The target is Roundabout guidance receptor 2 (ROBO2), a receptor for the Slit proteins that guide growing axons. The site considered here is a patch of β-strands and neighbouring loops, where exposed hydrophobic side chains lie among charged ones. The binder is a helical miniprotein of 84 residues. All structures and outcomes below come from computational prediction, and none has been measured in an assay.

Target sequence: MTPLMFTLLLLFGFLCIRTDGSRLRQEDFPPRIVEHPSDVIVSKGEPTTLNCKAEGRPTPTIEWYKDGERVETDKDDPRSHRMLLPSGSLFFLRIVHGRRSKPDEGTYVCVARNYLGEAVSRNASLEVACKCL

Starting binder sequence: DSEEEERRMQEYYAREFESLVRRMRRLFRRARGEDDEEVDEIREMLESIRRMYRRYRAGGDPEEVQDIMFVLRSLIERFEAIAS

The two are predicted to dock like this:
């Protein structure tokens, strides 16, 4: 083997490593909740937000559950009073609270998912303050 | 330079926010004289969004601006459906 052949092989190998460099920086990992929702007390008809922030690679998808049932948002119905924000937080345009139906009050969790797994947040209660009028 | 990119992003969102607020104001002028509960609700929601934006500008989390813009655009779409 000549010194020139060794030089060319090293250069070629070095170039191949560079073409694959994005894979070395993009190791996938399962979701982790980095900001959990907090308990909130809110008046009927007011806007509010339940925060949730997750990390993961690929970027996790977020779903919300209230009392064990999936929360319907603007992703399901564009006219919904609940919006799933780009951050993953759940935004209520106005809290709905009636005598027969209390659809927003309850215990919430956010769930972050990617193909490597899922992470579940702490519980957060949403309570509607009494309007004593 | 990450600081320059952050500044450019903040300037972009400031222009976009003001543009969307102007669009909302035009929609309110067109709805002037209509006694509609839904329009009043949208007005109250806009004031909440403006408070959120002021907090962001005063040193809030940069990620909040994307949420603010998303909510504001969604309200505009809802209002346009009412006004059509």
């Amino acid at each position: 083997m000549t010194p020139l052949m060794f030089t060319l092989l090293l250069l070629f190998g070095f170039l191949c490593i560079r073409t694959d460099g994005s894979r070395l920086r993009q190791e996938d990992f399962p979701p982790r909740i980095v900001e959990h929702p907090s308990d909130v007390i809110v008046s009927k008809g007011e806007p509010t937000t339940l925060n949730c922030k997750a990390e993961g690679r690929p970027t996790p998808t977020i779903e919300w559950y209230k009392d064990g049932e999936r929360v319907e948002t603007d992703k399901d119905d564009p006219r919904s009073h609940r919006m799933l924000l780009p951050s993953g937080s759940l935004f209520f345009l106005r809290i709905v609270h009636g005598r027969r139906s209390k659809p927003d009050e309850g215990t919430y969790v956010c769930v972050a998912r990617n193909y490597l797994g899922e992470a579940v947040s702490r519980n957060a209660s949403l309570e509607v303050a009494c309007k004593c009028l | 330079d990450s600081e320059e990119e952050e500044r450019r992003m903040q300037e972009y969102y400031a222009r976009e926010f003001e543009s969307l607020v102007r669009r909302m104001r035009r929609l309110f002028r067109r709805a002037r004289g209509e006694d509609d509960e839904e329009v009043d609700e949208i007005r109250e929601m806009l004031e909440s969004i403006r408070r959120m934006y002021r907090r962001y500008r005063a040193g809030g989390d940069p990620e909040e601006v994307q949420d603010i813009m998303f909510v504001l655009r969604s309200l505009i779409e809802r209002f346009e459906a009412i006004a059509s």

At the start, the binder's third helix lays D67, F70, V71 and S74 over a hydrophobic surface formed by target M83, L85, P86 and F91. Binder D67 also hydrogen bonds to target S87, binder E63 forms a salt bridge with target K53, and binder R78 hydrogen bonds to the backbone of target S80. On the second helix, M45 rests against target L93 and R94, and E41 pairs with that arginine. Each variant makes its substitutions in the running best, initially this design, and is compared with it.

Under D to F at position 67 and V to M at position 71, predicted affinity for the target goes down. The aspartate's hydrogen bonds to target S87 cannot be made by phenylalanine, and methionine is longer than the valine that fits against target M83 and F91. Either could matter, but the variant cannot be placed reliably on the target.

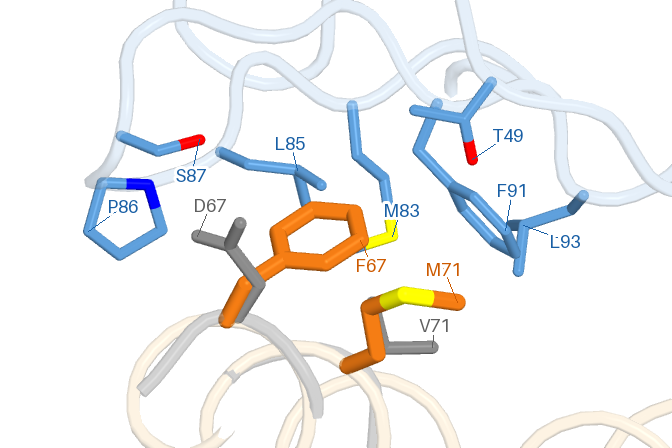
D to F at position 67 and V to M at position 71, overlaid on the earlier pose near target M83, L85, S87 and F91, with old side chains gray, new ones orange and target residues blue. Throughout, dashed lines are the polar contacts of just the one model drawn; the description keeps to bonds found in a majority of the models.

D to L at position 67 with F to L at position 70 is a probable impairment. No dependable binding arrangement emerges. The pair removes the polar group beside target S87 and the aromatic ring covering target M83, L85 and P86, and these costs cannot be separated.

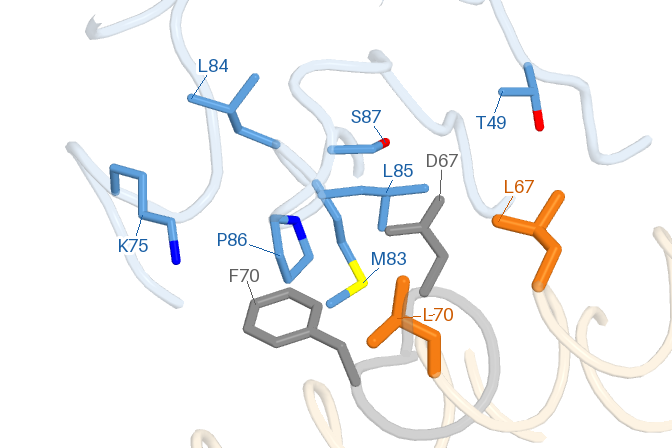
D to L at position 67 and F to L at position 70, near target M83, L85, P86 and S87.

Adding E to R at position 38 and F to Y at position 70 is expected to make binding tighter. Tyrosine preserves the ring's packing on target M83, L85 and P86, and gains hydrogen bonds to target D74 and K75. Position 38 has no persistent contact before or after. The added hydroxyl is thus the visible explanation, although the charge reversal may contribute. Both substitutions are carried forward.

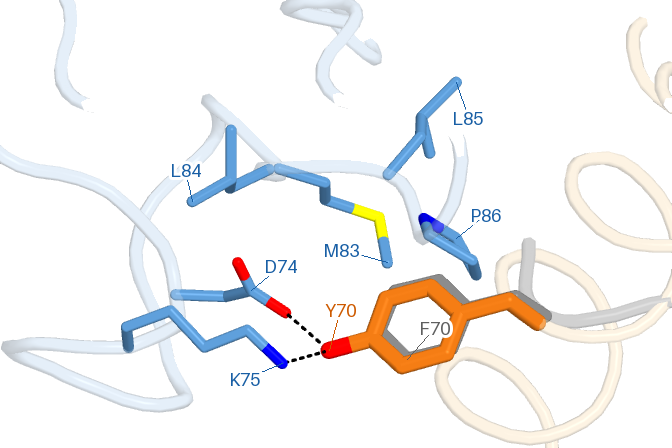
F to Y at position 70, among target D74, K75, M83, L85 and P86.

A variant with E to Q at position 44 and S to G at position 74 is predicted to bind more loosely than the running best. Neutral glutamine gives up the salt bridge that E44 makes to target R94 in the running best, and glycine, which also tends to destabilise helices, scarcely reaches target M83. Binder E41 pairs with the arginine instead and binder R78 meets target L93, apparently without compensating.

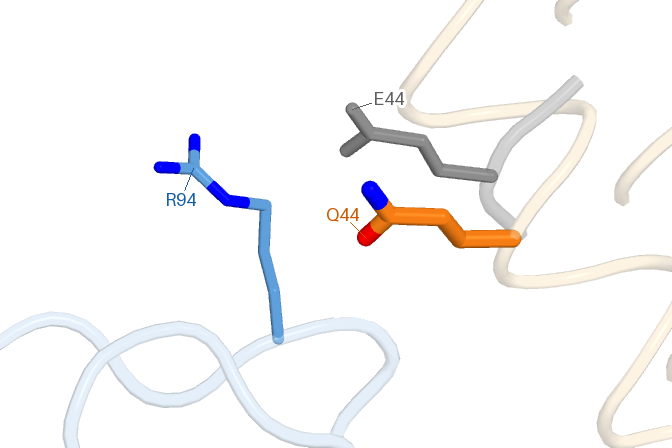
E to Q at position 44, beside target R94.

With D to I at position 67 and R to W at position 78, predicted affinity falls sharply, and the placement of the binder is uncertain. Besides removing the aspartate near target S87, the variant replaces an arginine that lies along target R79 and hydrogen bonds to the backbone of target P78 and S80. A rigid indole is unlikely to reproduce that reach.

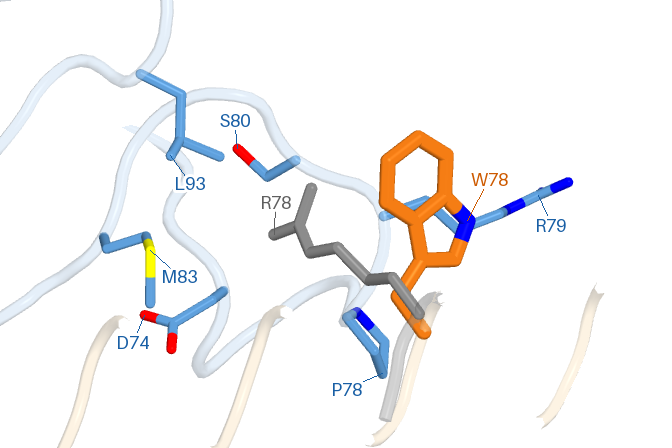
R to W at position 78, overlaid on the earlier pose near target P78, R79 and S80.

V to A at position 71 together with S to V at position 74 is predicted to impair binding. Alanine still contacts target M83 and F91, and valine still contacts target M83, while the salt bridge from binder E44 to target R94 disappears. The local contacts explain little, though moving bulk along the helix may alter how it sits.

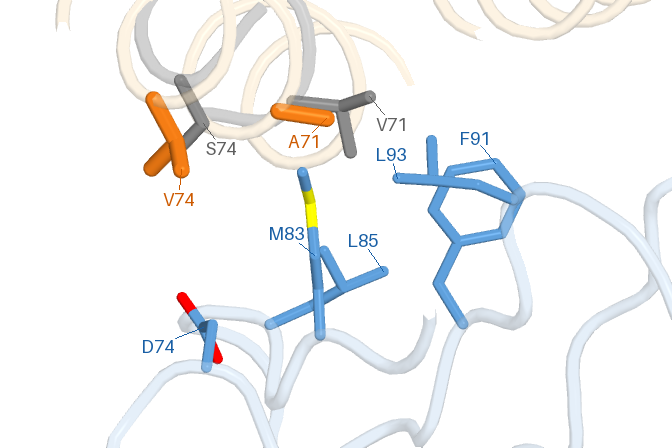
V to A at position 71 and S to V at position 74, near target M83 and F91.

Introducing S to N at position 48 and S to V at position 74 is expected to make binding much weaker. The serines lie at the edge of target P47 and against target M83, respectively, and the variant yields no trustworthy complex. Valine at 74 also appeared in the preceding variant, which casts suspicion on it without isolating its effect.

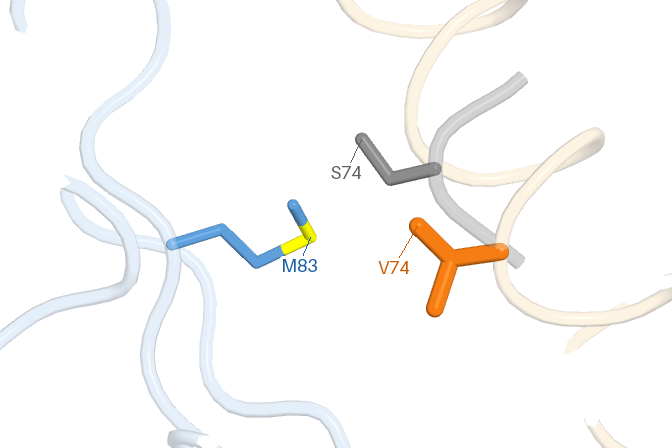
S to V at position 74, beside target M83.

A variant with E to P at position 44 and D to Y at position 67 is predicted to bind far more loosely than the running best. Proline removes the charge that pairs with target R94 and is likely to distort the second helix, while tyrosine puts a large ring beside target L85 and S87. The binding geometry is again unresolved.

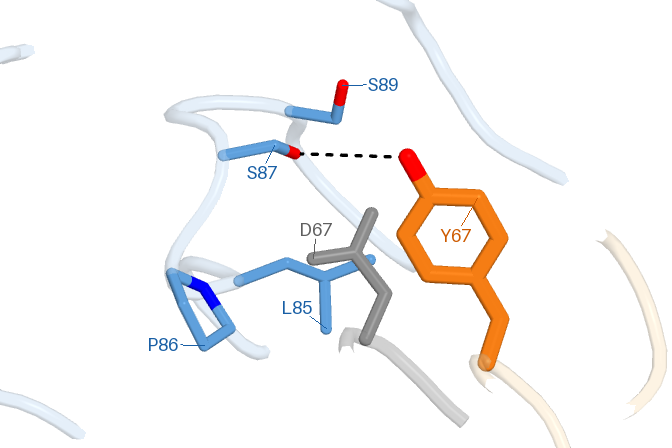
D to Y at position 67, near target L85, P86 and S87.

Under Y to W at position 70, computed affinity goes down. Tryptophan covers target M83, L85 and P86 as tyrosine does, but loses the hydrogen bonds to target D74 and K75. Elsewhere, binder D67 releases target S87 and binder M45 leaves target R94, while binder R51 and M52 gain contact with target E46 and P47. This single substitution suggests that a well-placed hydroxyl is worth more here than a larger ring.

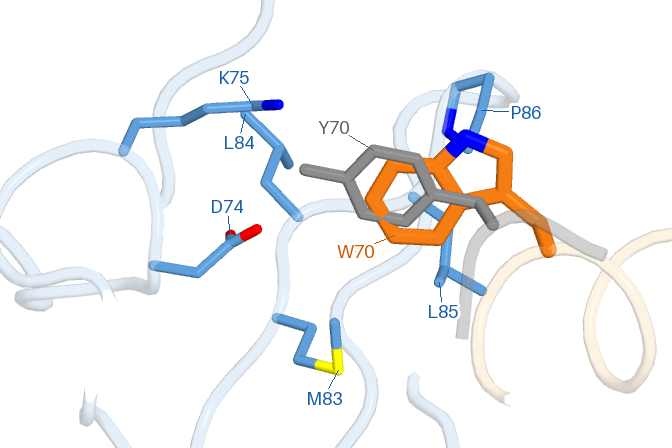
Y to W at position 70, among target D74, K75, M83, L85 and P86.

M to Y at position 45 with M to L at position 52 is a probable large improvement. Tyrosine keeps methionine's contacts with target L93 and R94 and extends to target H81. Leucine settles against target P47 and F91, where methionine only grazed the latter. The second helix engages more broadly: R38 lies against target R79, E41 forms a salt bridge with it, and S48 hydrogen bonds to the backbone of target L93. These gains appear to outweigh the lost hydrogen bonds from binder D67 to target S87 and from binder Y70 to target D74. Both substitutions join the running best.

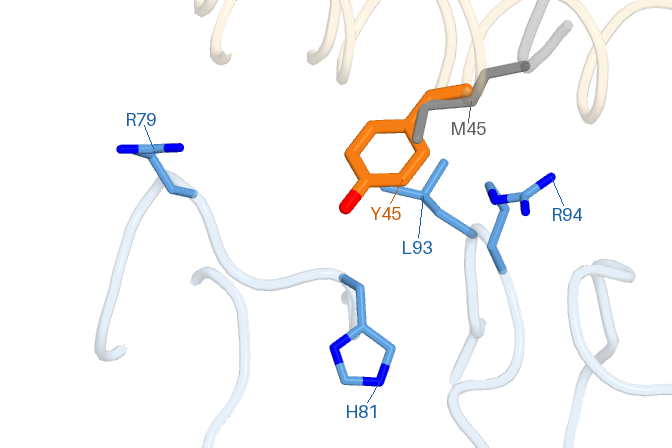
M to Y at position 45, near target R79, H81, L93 and R94.

Substituting Y to F at position 53 is expected to leave binding about the same. Neither ring has a lasting contact with the target, so the hydroxyl appears dispensable at the interface. The running best keeps its tyrosine.

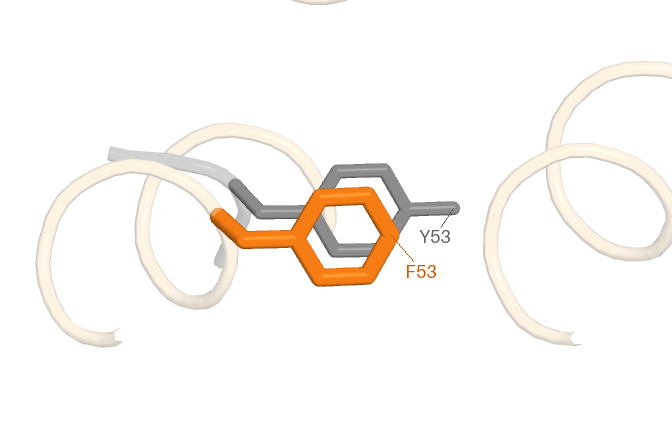
Y to F at position 53, with no target residue near enough to be drawn.

The variant with Y to F at position 45 and R to A at position 51 is modelled as far looser than the running best. Phenylalanine retains only target L93, losing H81 and R94. Alanine removes a salt bridge to target E46, along with a possible repulsion from target R94. Binder R38 and E41 also leave target R79. The hydrogen bonds to target S87 and D74 return, suggesting a shift toward the earlier arrangement, for which either substitution could be responsible.

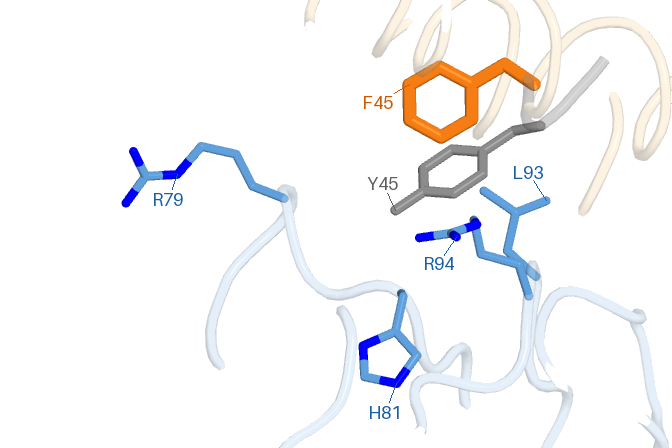
Y to F at position 45, near target R79, H81, L93 and R94.

Under R to K at position 38 and V to A at position 71, predicted affinity drops steeply. Lysine keeps the charge but lacks arginine's flat guanidinium group, and only brushes target R79. Alanine loses target F91 and hardly reaches M83. Binder Y45, L52 and Y70 each lose some packing too, consistent with a general loosening.

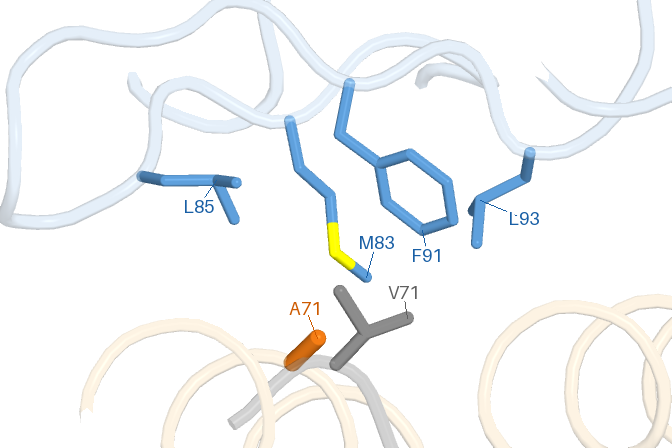
V to A at position 71, near target M83, L85 and F91.

D to N at position 67 with L to M at position 75 is probably a severe impairment. Asparagine contacts target L85 as aspartate does, but is uncharged, and methionine largely gives up leucine's packing on target L93. Binder I49 and Y70 lose target F91 and M83, respectively. Binder E41 also loses its salt bridge to target R79, which now faces the like charge of binder R38.

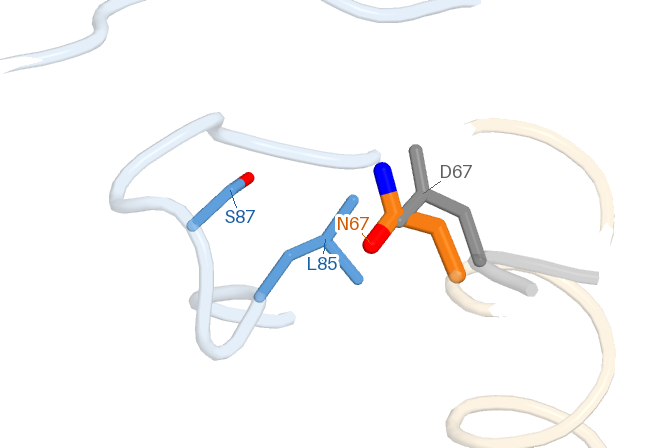
D to N at position 67, near target L85 and S87.

Substituting S to M at position 48 is expected to weaken binding greatly. Serine sits against target P47 and hydrogen bonds to the backbone of target L93, whereas methionine only rests on L93. The binder's contacts with target R79 and H81 vanish, and the returning hydrogen bonds to target S87 and D74 do not make up for them. A long nonpolar side chain seems to displace the second helix from this loop.

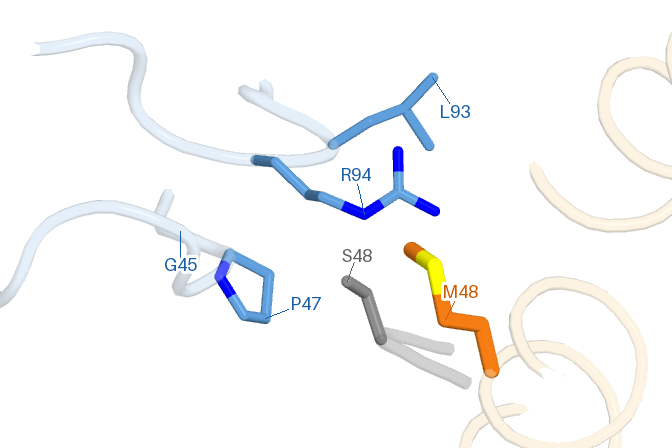
S to M at position 48, near target G45, P47, L93 and R94.

A variant with R to K at position 55 and D to G at position 67 is predicted to bind much less tightly than the running best. Lysine fails to maintain arginine's salt bridge to target E46, and glycine leaves target L85 almost uncovered. Binder Y45 also loses target H81, and binder S48 loses its backbone hydrogen bond, so the disturbance extends beyond the substituted positions.

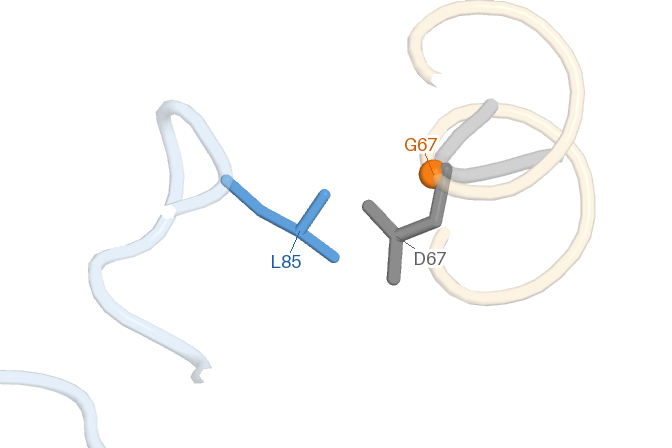
D to G at position 67, beside target L85.

Under S to N at position 48, predicted affinity goes up. Asparagine retains the contact with target P47 and the hydrogen bond to the backbone of target L93, and adds one to the backbone of target G45. Its amide appears to span a gap that serine cannot, while supplying the polarity that methionine lacks. Its earlier poor showing may therefore reflect the accompanying valine at 74 or the different background. The substitution is carried forward.

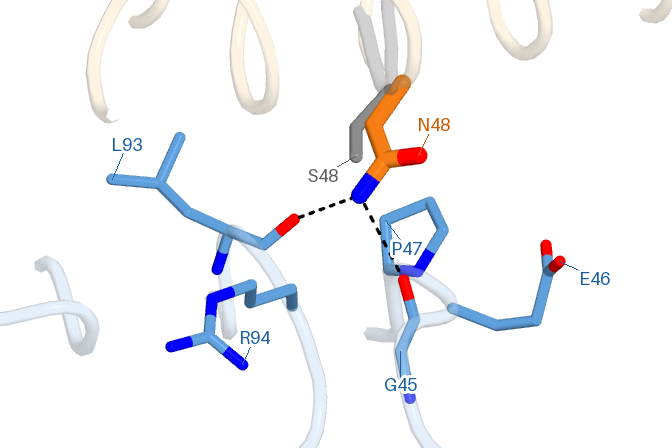
S to N at position 48, among target G45, P47 and L93.

L to F at position 46 with D to E at position 67 probably makes no net difference. Position 46 stays out of steady contact. Glutamate keeps the negative charge and the contact with target L85, and hydrogen bonds to target S87. Binder I68 and R78 gain contacts while binder I49, Y70 and L75 lose some packing, an apparently even exchange. The running best is unchanged.

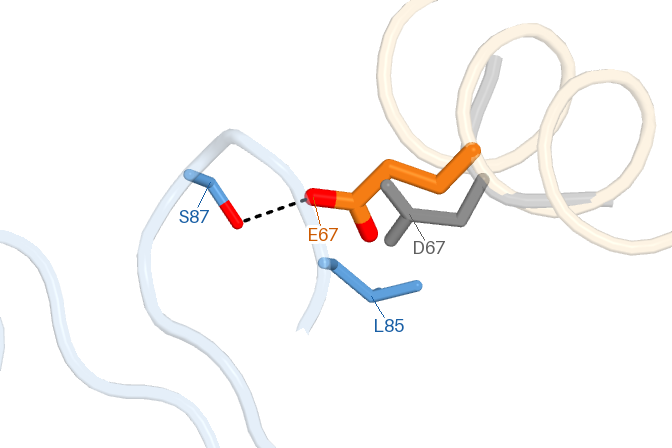
D to E at position 67, near target L85 and S87.

Adding V to A at position 71 and S to V at position 74 to this later background is expected to make binding much weaker. Valine at 74 presses more closely on target M83 than serine does, but alanine at 71 and binder Y70 both lose that residue. Binder L75 leaves target L93, and binder I49 moves there from target F91. One closer contact seems to come at the expense of the surrounding fit.

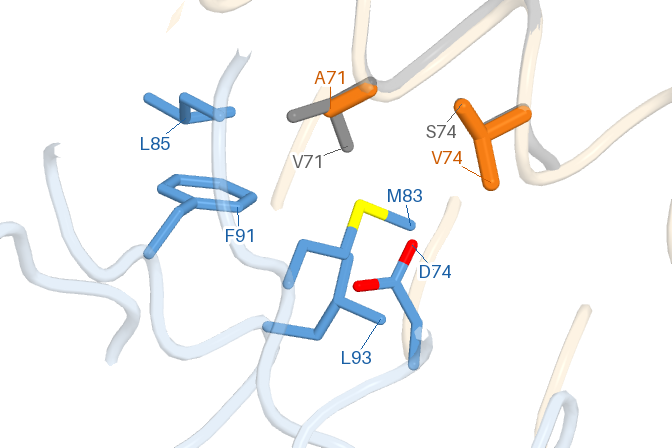
V to A at position 71 and S to V at position 74, near target M83, F91 and L93.

The best design overall carries E to R at position 38, M to Y at position 45, S to N at position 48, M to L at position 52 and F to Y at position 70. It is predicted to bind far better than the starting design, and its interface is modelled with confidence.

Final binder sequence: DSEEEERRMQEYYAREFESLVRRMRRLFRRARGEDDERVDEIREYLENIRRLYRRYRAGGDPEEVQDIMYVLRSLIERFEAIAS

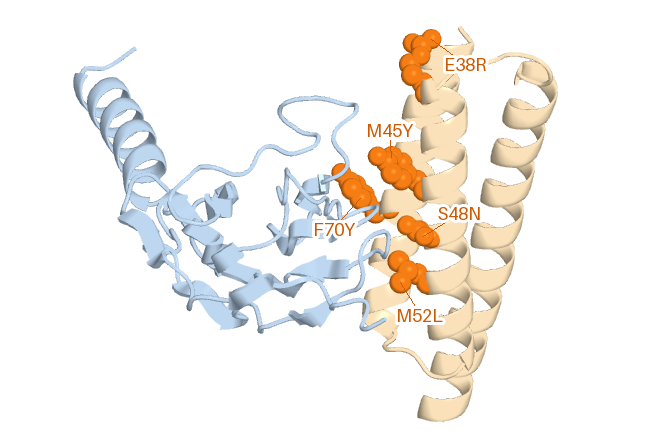
The whole final complex, with the target pale blue, the binder pale orange and the side chains that differ from the start shown as orange spheres.

Against this target, the predictions favor a hydrophobic centre bordered by precisely placed polar groups. Binder I49, L52, V71 and L75 together cover target P47, M83, F91 and L93. Tyrosine suits position 70, where it packs and also hydrogen bonds to target K75, and position 45, where it spans target H81, L93 and R94. Position 48 favors a compact hydrogen-bonding side chain, asparagine above all. Around the rim, binder E41, E44 and E63 pair with target R79, R94 and K53, binder R51 and R55 pair with target E46, and binder R38 and R78 lie along target R79. Position 67 appears to prefer an acidic residue, although the contacts do not fully explain why.

The predictions disfavor tryptophan at 70 and methionine at 48, each tested alone. On the weaker evidence of paired substitutions, they also disfavor uncharged residues at 44 and 67, alanine at 71, valine or glycine at 74, and lysine in place of the arginines at 38 and 55. Added hydrophobic bulk is not a dependable route to tighter predicted binding, which more often accompanies side chains that preserve the packing and reach a further partner.